Side-chain changes in a minibinder against a phage tail collar domain

The starting design was a helical minibinder of 94 residues, modelled against a phage tail collar domain-containing protein from Enterobacterales. Nothing was measured in the lab: every structure and every outcome was a computed prediction.

Target sequence: MSMPIFEVIPVGIPLPWPIDIPPNGWVKCNGAIFDKSLYPKLAEAYPDGKLPDLRGEFIRGWDDARGIDRGRQLLSIQVDAFKRHNHSIYTTNSDKTSLEDTDPMRGGMTGGPNYRGSLGENKSIGMNGENETRPRNVAFNYIVRII

Starting design: GEAAEQQRKRMVISQIKMMFAADEDRNPRPGETPEEAAAARAKAKKFKEDMGAILKKFKGKEDKIAELSNEAVDALYDLVKEEYPEEFRRVVGQ

A model of the two together, with the target as the first chain:
Amino acid sequence: MSMPIFEVIPVGIPLPWPIDIPPNGWVKCNGAIFDKSLYPKLAEAYPDGKLPDLRGEFIRGWDDARGIDRGRQLLSIQVDAFKRHNHSIYTTNSDKTSLEDTDPMRGGMTGGPNYRGSLGENKSIGMNGENETRPRNVAFNYIVRII
Amino acid sequence: GEAAEQQRKRMVISQIKMMFAADEDRNPRPGETPEEAAAARAKAKKFKEDMGAILKKFKGKEDKIAELSNEAVDALYDLVKEEYPEEFRRVVGQ
Repeated sequence: MSMPIFEVIPVGIPLPWPIDIPPNGWVKCNGAIFDKSLYPKLAEAYPDGKLPDLRGEFIRGWDDARGIDRGRQLLSIQVDAFKRHNHSIYTTNSDKTSLEDTDPMRGGMTGGPNYRGSLGENKSIGMNGENETRPRNVAFNYIVRII
Repeated sequence: GEAAEQQRKRMVISQIKMMFAADEDRNPRPGETPEEAAAARAKAKKFKEDMGAILKKFKGKEDKIAELSNEAVDALYDLVKEEYPEEFRRVVGQ
């Protein structure tokens, strides 16, 4: 009766955990250094003796030469980015004076040398968004079995 | 036997060390005051200093817990049991 639990989950796999304190035999993936001689199976997964720091991270499928995330190394960090895009900007001319039109950029920009409107720094396109690009999410700890 | 007991002590020490690693630069959690976060950072710093003093006495290294003498392990175990009882209970009481 020395092994009452099933050996279902290999050592080294990060799993989501909804409680602050991990279960017995598990630790948070918080970047901590561990003694490889004390935890040899964990060292097989993380041979540098350091847990990944998954706090605030999304796990992404490794590219593995598929070409979506070229050159990506396992366990490397990648910051967020927008997909490349642009925005159309409508211009006005001297013969159109209505600012109530449905033109989405009428207050921000005009073209041509005859424009004398209020294109000052206070009328420029402002910043949008928050500090990062992210999907809607629910936060869990990531934990890993150490033995 | 004594070897198994010493191995368990090493694992307890290692787990508490890993728990404190995250708290050295911790920001306030939701519902936590800045003072409470500062106390947690100070506790993690104190643990690192206390462990370091014992490691220096026994000429050990913090990433080589498996290689520490049984006396160093006993000293570290007594440190965490006596001075860090909340963390000790979280690891041992599981």

The binder sat mainly on loops of the target, with helix 1 supplying much of the contact. Residues below belong to the binder unless marked as the target's. Along helix 1, Arg10 lay against target Leu38, Met11 against target Leu38, Tyr39 and Ile147, Ser14 against target Tyr39, and Gln15 against target Ile146. Met18 and Ala21 both met target Ala32. Met18 also made a backbone hydrogen bond to target Asn30, which Ala22 touched.

Outside that helix, loop residue Arg29 formed a salt bridge with target Asp20, close to the like charge of target Lys28. In another loop, Ile65 and Ala66 made backbone hydrogen bonds to target Asp35. Arg90 in helix 4 rested on target Ile21, and the terminal Gln94 hydrogen-bonded to the backbone of target Asn24. Each mutant was made from the best design so far, called the parent, and compared with it.

1. The Ala22Gly mutant, set against the parent, was predicted to be a stronger binder of the target. In helix 1, Ala22 had rested against target Asn30, whereas Gly22 made a backbone hydrogen bond to target Arg55. Gln94 also gained a backbone hydrogen bond to target Asn24. Glycine usually costs a helix some stability, but losing the methyl group may have let the main chain approach the arginine. This mutant became the parent.

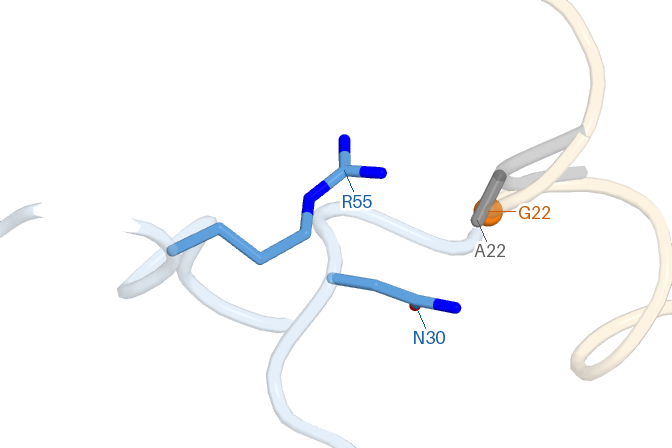
Ala22Gly with target Asn30 and Arg55, showing the old side chain in gray, the new residue in orange and the target's residues in blue. Each close-up shows one of several predicted models, with close polar atoms joined by dashes; some don't hold up in repeat predictions, and the text doesn't count them.

2. Predicted binding after Asp63Gly and Gln94Tyr was weaker. Loop residue Asp63 had only grazed target Ile33 and Asp35, and glycine kept a faint contact with the latter. Gln94 had lain against target Asn24 and shared a backbone hydrogen bond with it, while Tyr94 found no lasting partner. Met11 also lost its contact with target Ile147. The loss of the terminal anchor was a plausible cause, though a more flexible loop at position 63 could have contributed. Neither change was kept.

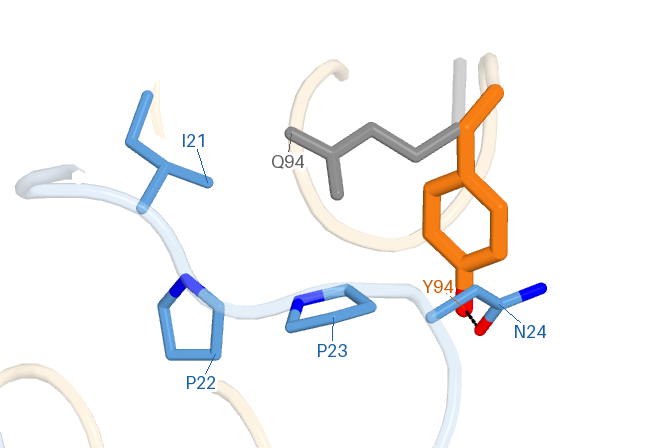
Gln94Tyr with target Ile21, Pro22, Pro23 and Asn24.

3. Modelled binding of the target after Ala21Ile and Asp63Tyr deteriorated sharply. In the parent, Ala21 of helix 1 sat against target Ala32 and Asp63 lay at the fringe of the interface. The mutant could not be placed reliably on the target, so its contacts were unknown. A branched isoleucine may have been too bulky for the alanine's place, but its effect could not be separated from the tyrosine's. The parent stood.

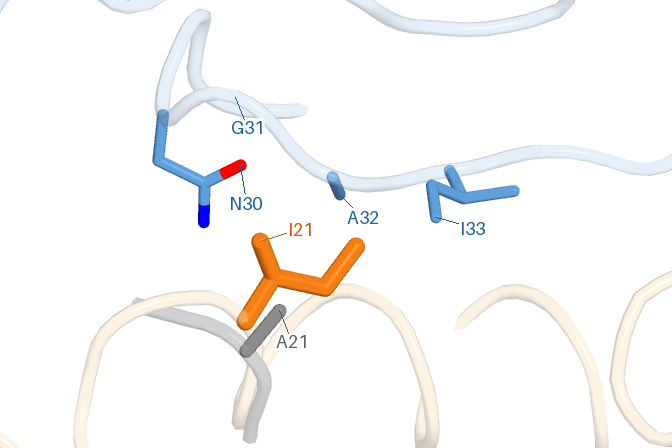
Ala21Ile, with the mutant laid onto the parent's pose, beside target Asn30, Gly31, Ala32 and Ile33.

4. The mutant carrying Met11Tyr and Asp63Asn was a stronger predicted binder than the parent. Met11 in helix 1 had been touching target Leu38 and Ile147, and Tyr11 reached both of these plus target Tyr39. Asn63 only brushed the target stretch from Ile33 to Lys36. Ser14 gained a hydrogen bond to target Tyr39 and Ala21 a backbone one to target Asn30, while Gln94 lost its backbone bond to target Asn24. The aromatic ring probably covered the hydrophobic patch more fully, and removing a negative charge near target Asp35 may also have helped. Both changes were carried forward.

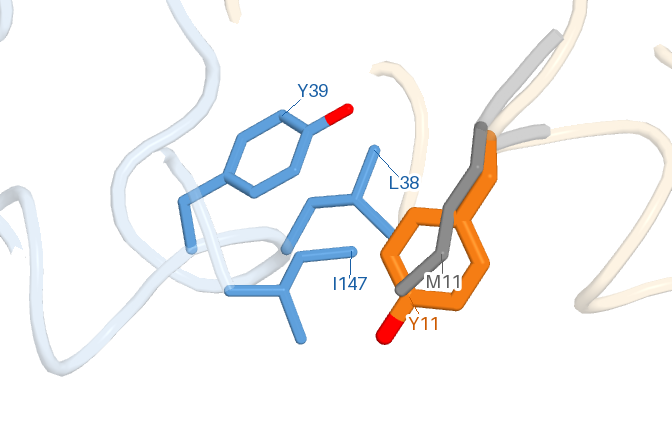
Met11Tyr with target Leu38, Tyr39 and Ile147.

5. Binding after Ala21Phe, Asn63Phe and Arg90Lys was computed to be much weaker. Ala21 had touched target Ala32 and made a backbone hydrogen bond to target Asn30, Asn63 had skimmed the loop around target Asp35, and Arg90 had leaned on target Ile21. No dependable binding arrangement emerged for the mutant. As in mutant 3, large side chains had entered positions 21 and 63 together, so crowding at either was possible. All three changes were dropped.

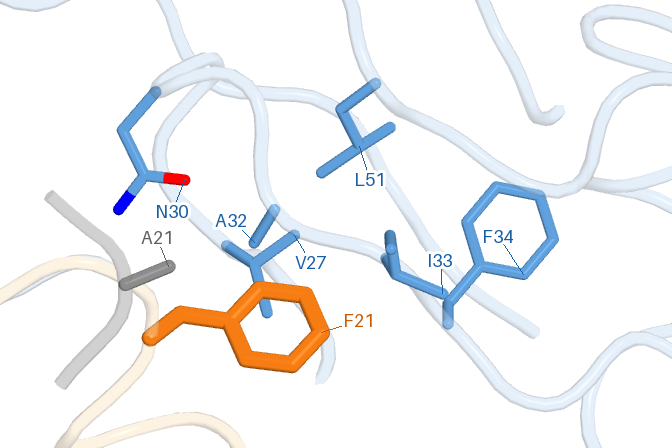
Ala21Phe with target Val27, Asn30, Ala32, Ile33, Phe34 and Leu51.

6. Predicted binding of the target after Arg10Met remained comparable. At this helix 1 position, both side chains lay against target Leu38. In this parent, methionine apparently stood in for the aliphatic stem of arginine without adding anything. Arg10 was retained.

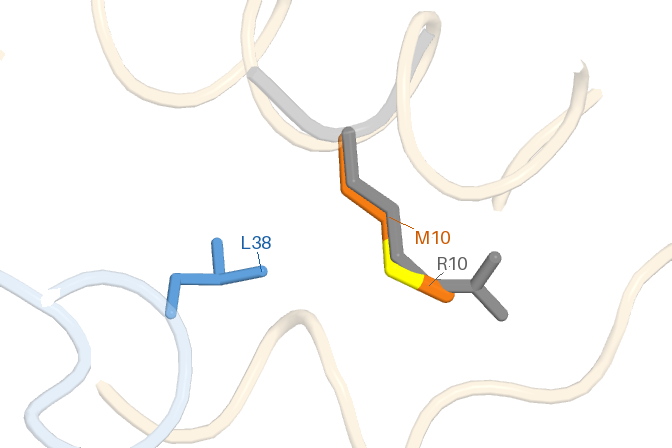
Arg10Met with target Leu38.

7. The Lys17Ile mutant, set against the parent, was modelled as a roughly equivalent binder. Lys17 in helix 1 had donated a hydrogen bond to the backbone of target Ile33. Isoleucine has no side-chain donor and made no persistent contact, but Asn63 settled against that same target residue. The gain may have offset the loss. The change was not adopted.

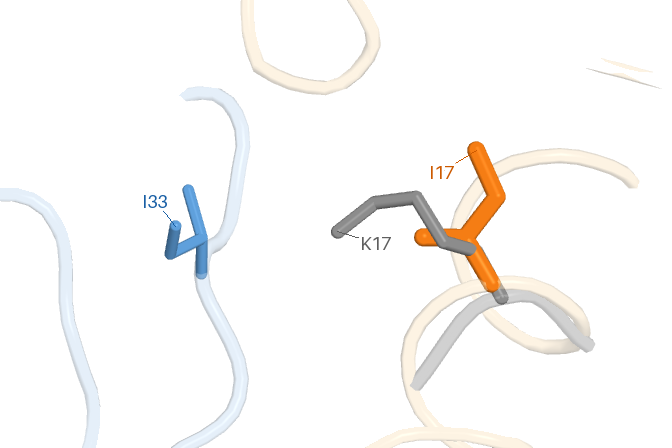
Lys17Ile with target Ile33.

8. Predicted binding after Ala21His, Ala66Glu and Arg90Gln was far weaker. The old residues had contacted target Asn30 and Ala32, target Asp35, and target Ile21, respectively, and the mutant's position was too uncertain for new contacts to be read. Another poor result with a larger residue at 21, this time with position 63 untouched, was consistent with limited room there. However, Glu66 also put an acid into the loop that bound target Asp35, and the part played by Gln90 was unknown. The parent was kept.

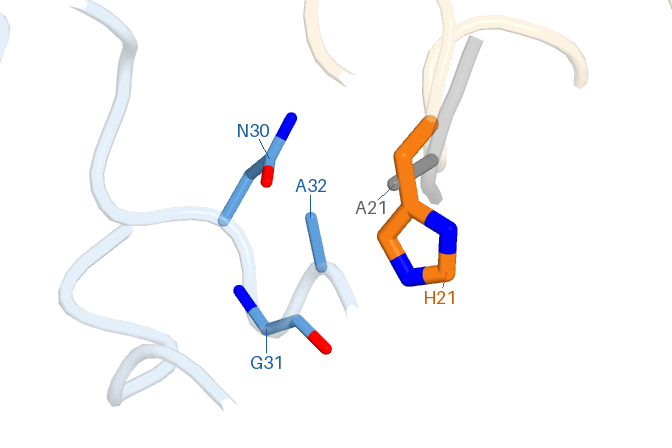
Ala21His with target Asn30, Gly31 and Ala32.

9. Computed binding of the target after Met18Tyr, Arg29Lys and Ile65Ala deteriorated greatly. Met18 in helix 1 had nestled among target Val27, Ala32 and Tyr39, with a backbone hydrogen bond to target Asn30. In the loops, Arg29 had paired with target Asp20 and Ile65 had made a backbone bond to target Asp35. The mutant gave no trustworthy complex. A rigid ring may not have fitted where flexible methionine did, but three interface positions had changed at once. None of the changes went forward.

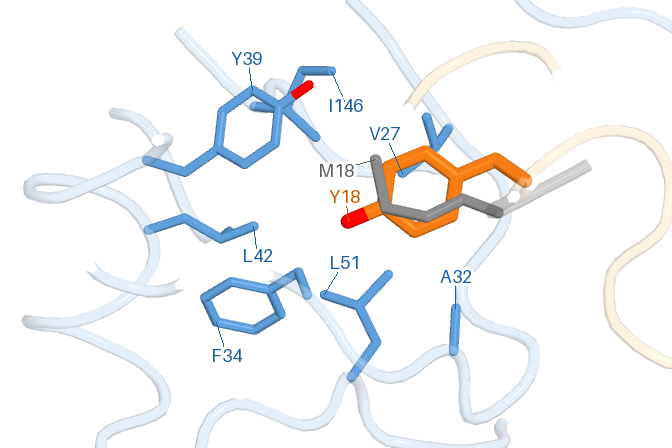
Met18Tyr, with the mutant laid onto the parent's pose, among target Val27, Ala32, Phe34, Tyr39, Leu42, Leu51 and Ile146.

10. The mutant with Met18Leu and Lys64His was predicted to be a much weaker binder than the parent. It too could not be placed with any certainty. Loop residue Lys64 had made only glancing contact with target Asp35, so suspicion fell on the well-packed position 18, although no mutant isolated it. Leucine is hydrophobic but branched and shorter in reach. Together with mutant 9, this suggested that the site needed methionine's slender shape as well as its nonpolar character. The parent was unchanged.

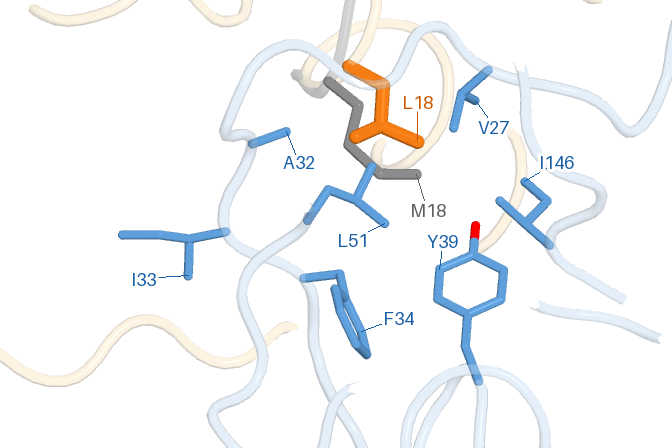
Met18Leu, with the mutant laid onto the parent's pose, among target Val27, Ala32, Ile33, Phe34, Tyr39, Leu51 and Ile146.

11. Modelled binding after Lys17Ile and Glu62Asn was weaker. Ile17 again gave up the hydrogen bond to target Ile33, and loop position 62 lost its slight contact with that residue. Asn63 moved against target Ile33 and Tyr11 gained a hydrogen bond to the backbone of target Leu38, while Ser14 lost its bond to target Tyr39. Since Lys17Ile alone had been about neutral in this parent, the decline pointed to Glu62Asn or to the combination. The contacts did not clearly explain it. Both changes were discarded.

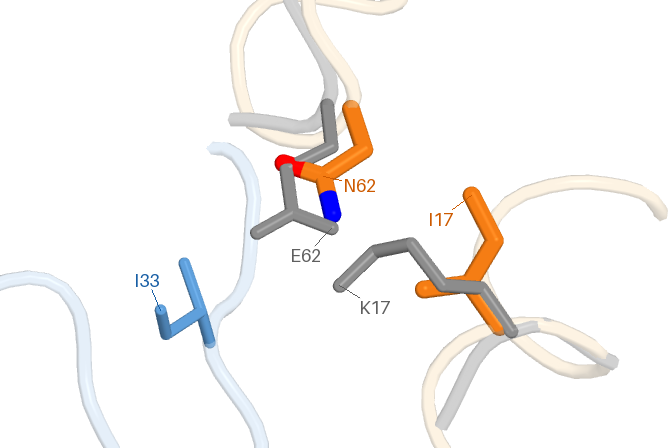
Lys17Ile and Glu62Asn with target Ile33.

12. Predicted binding of the target after Gln7Leu, Met19Glu and Ala66Ser improved. In helix 1, positions 7 and 19 stayed in marginal contact with target Leu38 and Asn30, respectively. Ser66 kept the loop's backbone hydrogen bond to target Asp35, added a further hydrogen bond to it and touched target Leu38. Elsewhere, Tyr11 bonded to the backbone of target Leu38, and Asp25 formed a salt bridge with target Arg55. Lost were the hydrogen bonds from Ser14 to target Tyr39 and from Ala21 to target Asn30, along with Gln15's contact with target Ile146. A small hydroxyl suits a neighbouring carboxylate, which made Ser66 a plausible contributor, but the gain belonged to the set. All three changes entered the parent.

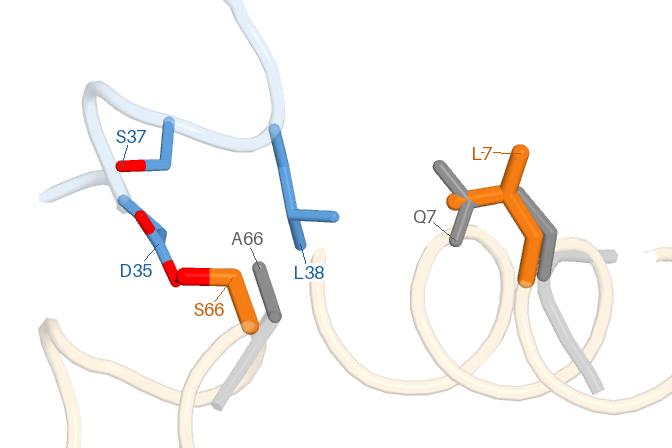
Ala66Ser and Gln7Leu with target Asp35, Ser37 and Leu38.

13. The mutant combining Lys17Arg, Glu24Leu and Ala75Glu, set against the parent, was computed to be a stronger binder. Arg17 preserved the hydrogen bond to the backbone of target Ile33 and also lay against that residue, as Glu62 now did. Ile65 and Ser66 lost contact with target Leu38. Position 24 in helix 1 and position 75 in helix 3 had no consistent target contact before or after. Arginine's long side chain and flat guanidinium group may have served for bonding and packing at once, though indirect effects of the other changes could not be excluded. This mutant became the parent.

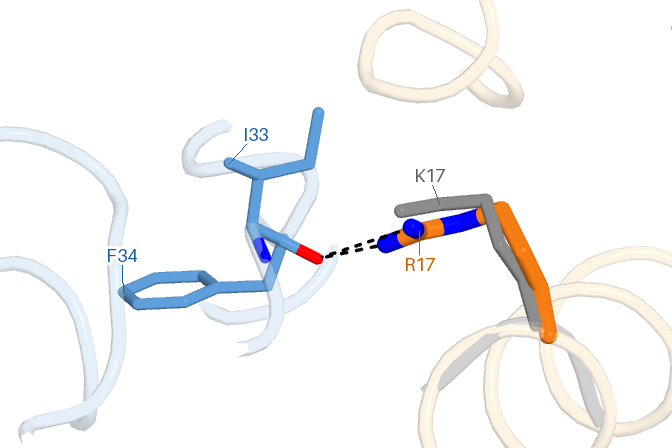
Lys17Arg with target Ile33 and Phe34.

14. Binding after Asn63Glu and Ser66Glu was predicted to be far weaker. Asn63 had rested on target Ile33, whereas Glu63 merely grazed target Asp35. Glu66 touched target Ser37 and Leu38, but it lost serine's hydrogen bonding to target Asp35 and brought a negative charge close to it. Repulsion between this loop and the aspartate was the likely explanation, with the share of each glutamate unresolved. Neither was kept.

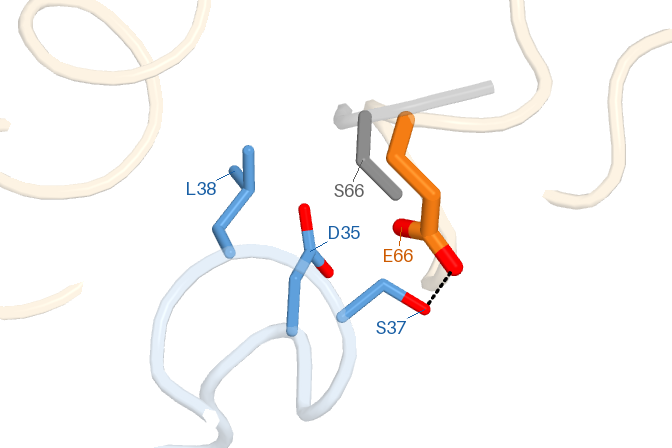
Ser66Glu with target Asp35, Ser37 and Leu38.

15. Modelled binding of the target after Arg10Met, now made in the current parent, deteriorated sharply. Arg10 had lain against target Leu38, but Met10 held no stable contact. The binder shifted on the target, and Tyr11 lost its hydrogen bond to the backbone of target Leu38. The same change had been about neutral in mutant 6, so tolerance in one background did not transfer to another. The contacts did not reveal why the binder moved. Arg10 stayed.

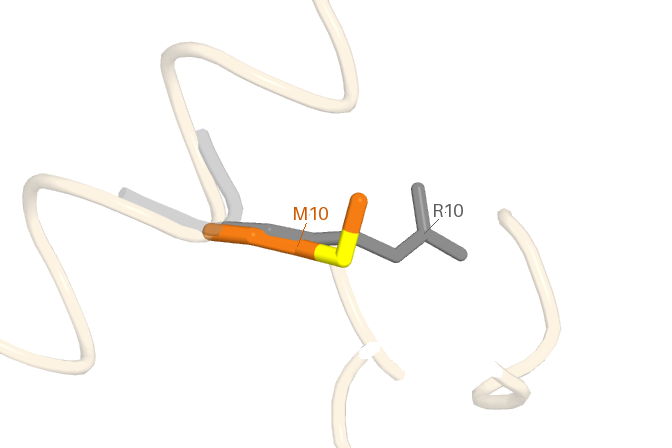
Arg10Met, with the parent laid onto the mutant's pose and no target residue close enough to be drawn.

16. The mutant with Tyr11Lys, Ala21Glu and Gly22Ala was a much weaker predicted binder than the parent. All three changes lay in helix 1. Lys11 still met target Leu38 and Tyr39, but lost target Ile147 and the hydrogen bond to the backbone of target Leu38. Glu21 stayed on target Ala32 and added a hydrogen bond to the backbone of target Ile33, so a longer side chain could at least be accommodated there. Ala22 traded the backbone bond to target Arg55 for contact with target Asn30. Ser14 and Met18 came away from target Tyr39, and Glu62 from target Ile33. Removing the aromatic ring and reversing the earlier glycine change probably both cost something. The parent stood.

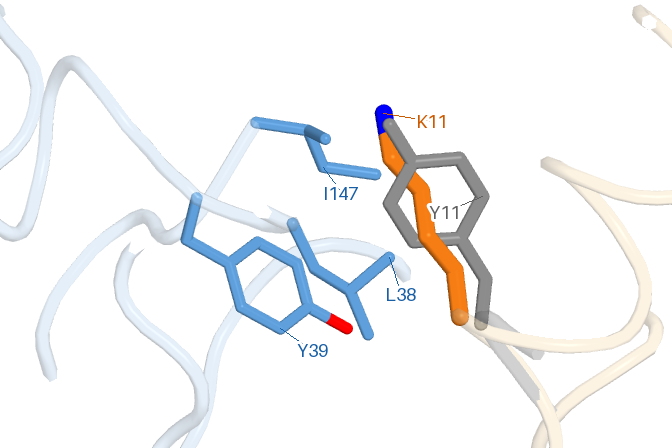
Tyr11Lys with target Leu38, Tyr39 and Ile147.

The best design overall was mutant 13, which carried Gln7Leu, Met11Tyr, Lys17Arg, Met19Glu, Ala22Gly, Glu24Leu, Asp63Asn, Ala66Ser and Ala75Glu. It was predicted to bind far better than the starting design, and its interface was modelled with confidence.

Final design: GEAAEQLRKRYVISQIRMEFAGDLDRNPRPGETPEEAAAARAKAKKFKEDMGAILKKFKGKENKISELSNEAVDELYDLVKEEYPEEFRRVVGQ

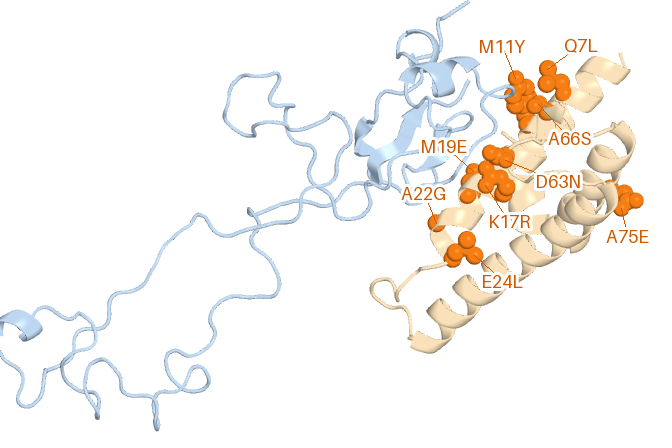
The whole final complex, with the target in pale blue, the binder in pale orange and the side chains that differ from the start as orange spheres.

Taken together, the predictions favored a helix 1 fitted closely to the target surface from Asn30 to Tyr39. The preferred pattern had tyrosine at 11 over target Leu38, Tyr39 and Ile147, with arginine beside it at 10. It had arginine at 17 to bond with and cover target Ile33, and flexible methionine at 18 against target Ala32, Phe34 and Tyr39. Small residues followed, with alanine at 21 and glycine at 22, whose backbone bonded to target Arg55. Only the glycine's benefit was shown by a single change, and the other gains came in groups.

Beyond the helix, the predictions favored neutral polar residues near target Asp35, with asparagine at 63 and serine at 66 alongside the backbone bond from Ile65. The best design also held salt bridges from Asp25 to target Arg55 and from Arg29 to target Asp20, and it kept Glu62 on target Ile33, Arg90 on target Ile21 and Gln94 on target Asn24. Mostly on the evidence of combined changes, the predictions disfavored acidic side chains facing target Asp35, larger residues at 21, leucine or tyrosine at 18, lysine at 11 and tyrosine at 94. Methionine at 10, though tolerated in an earlier parent, was strongly disfavored in the final one.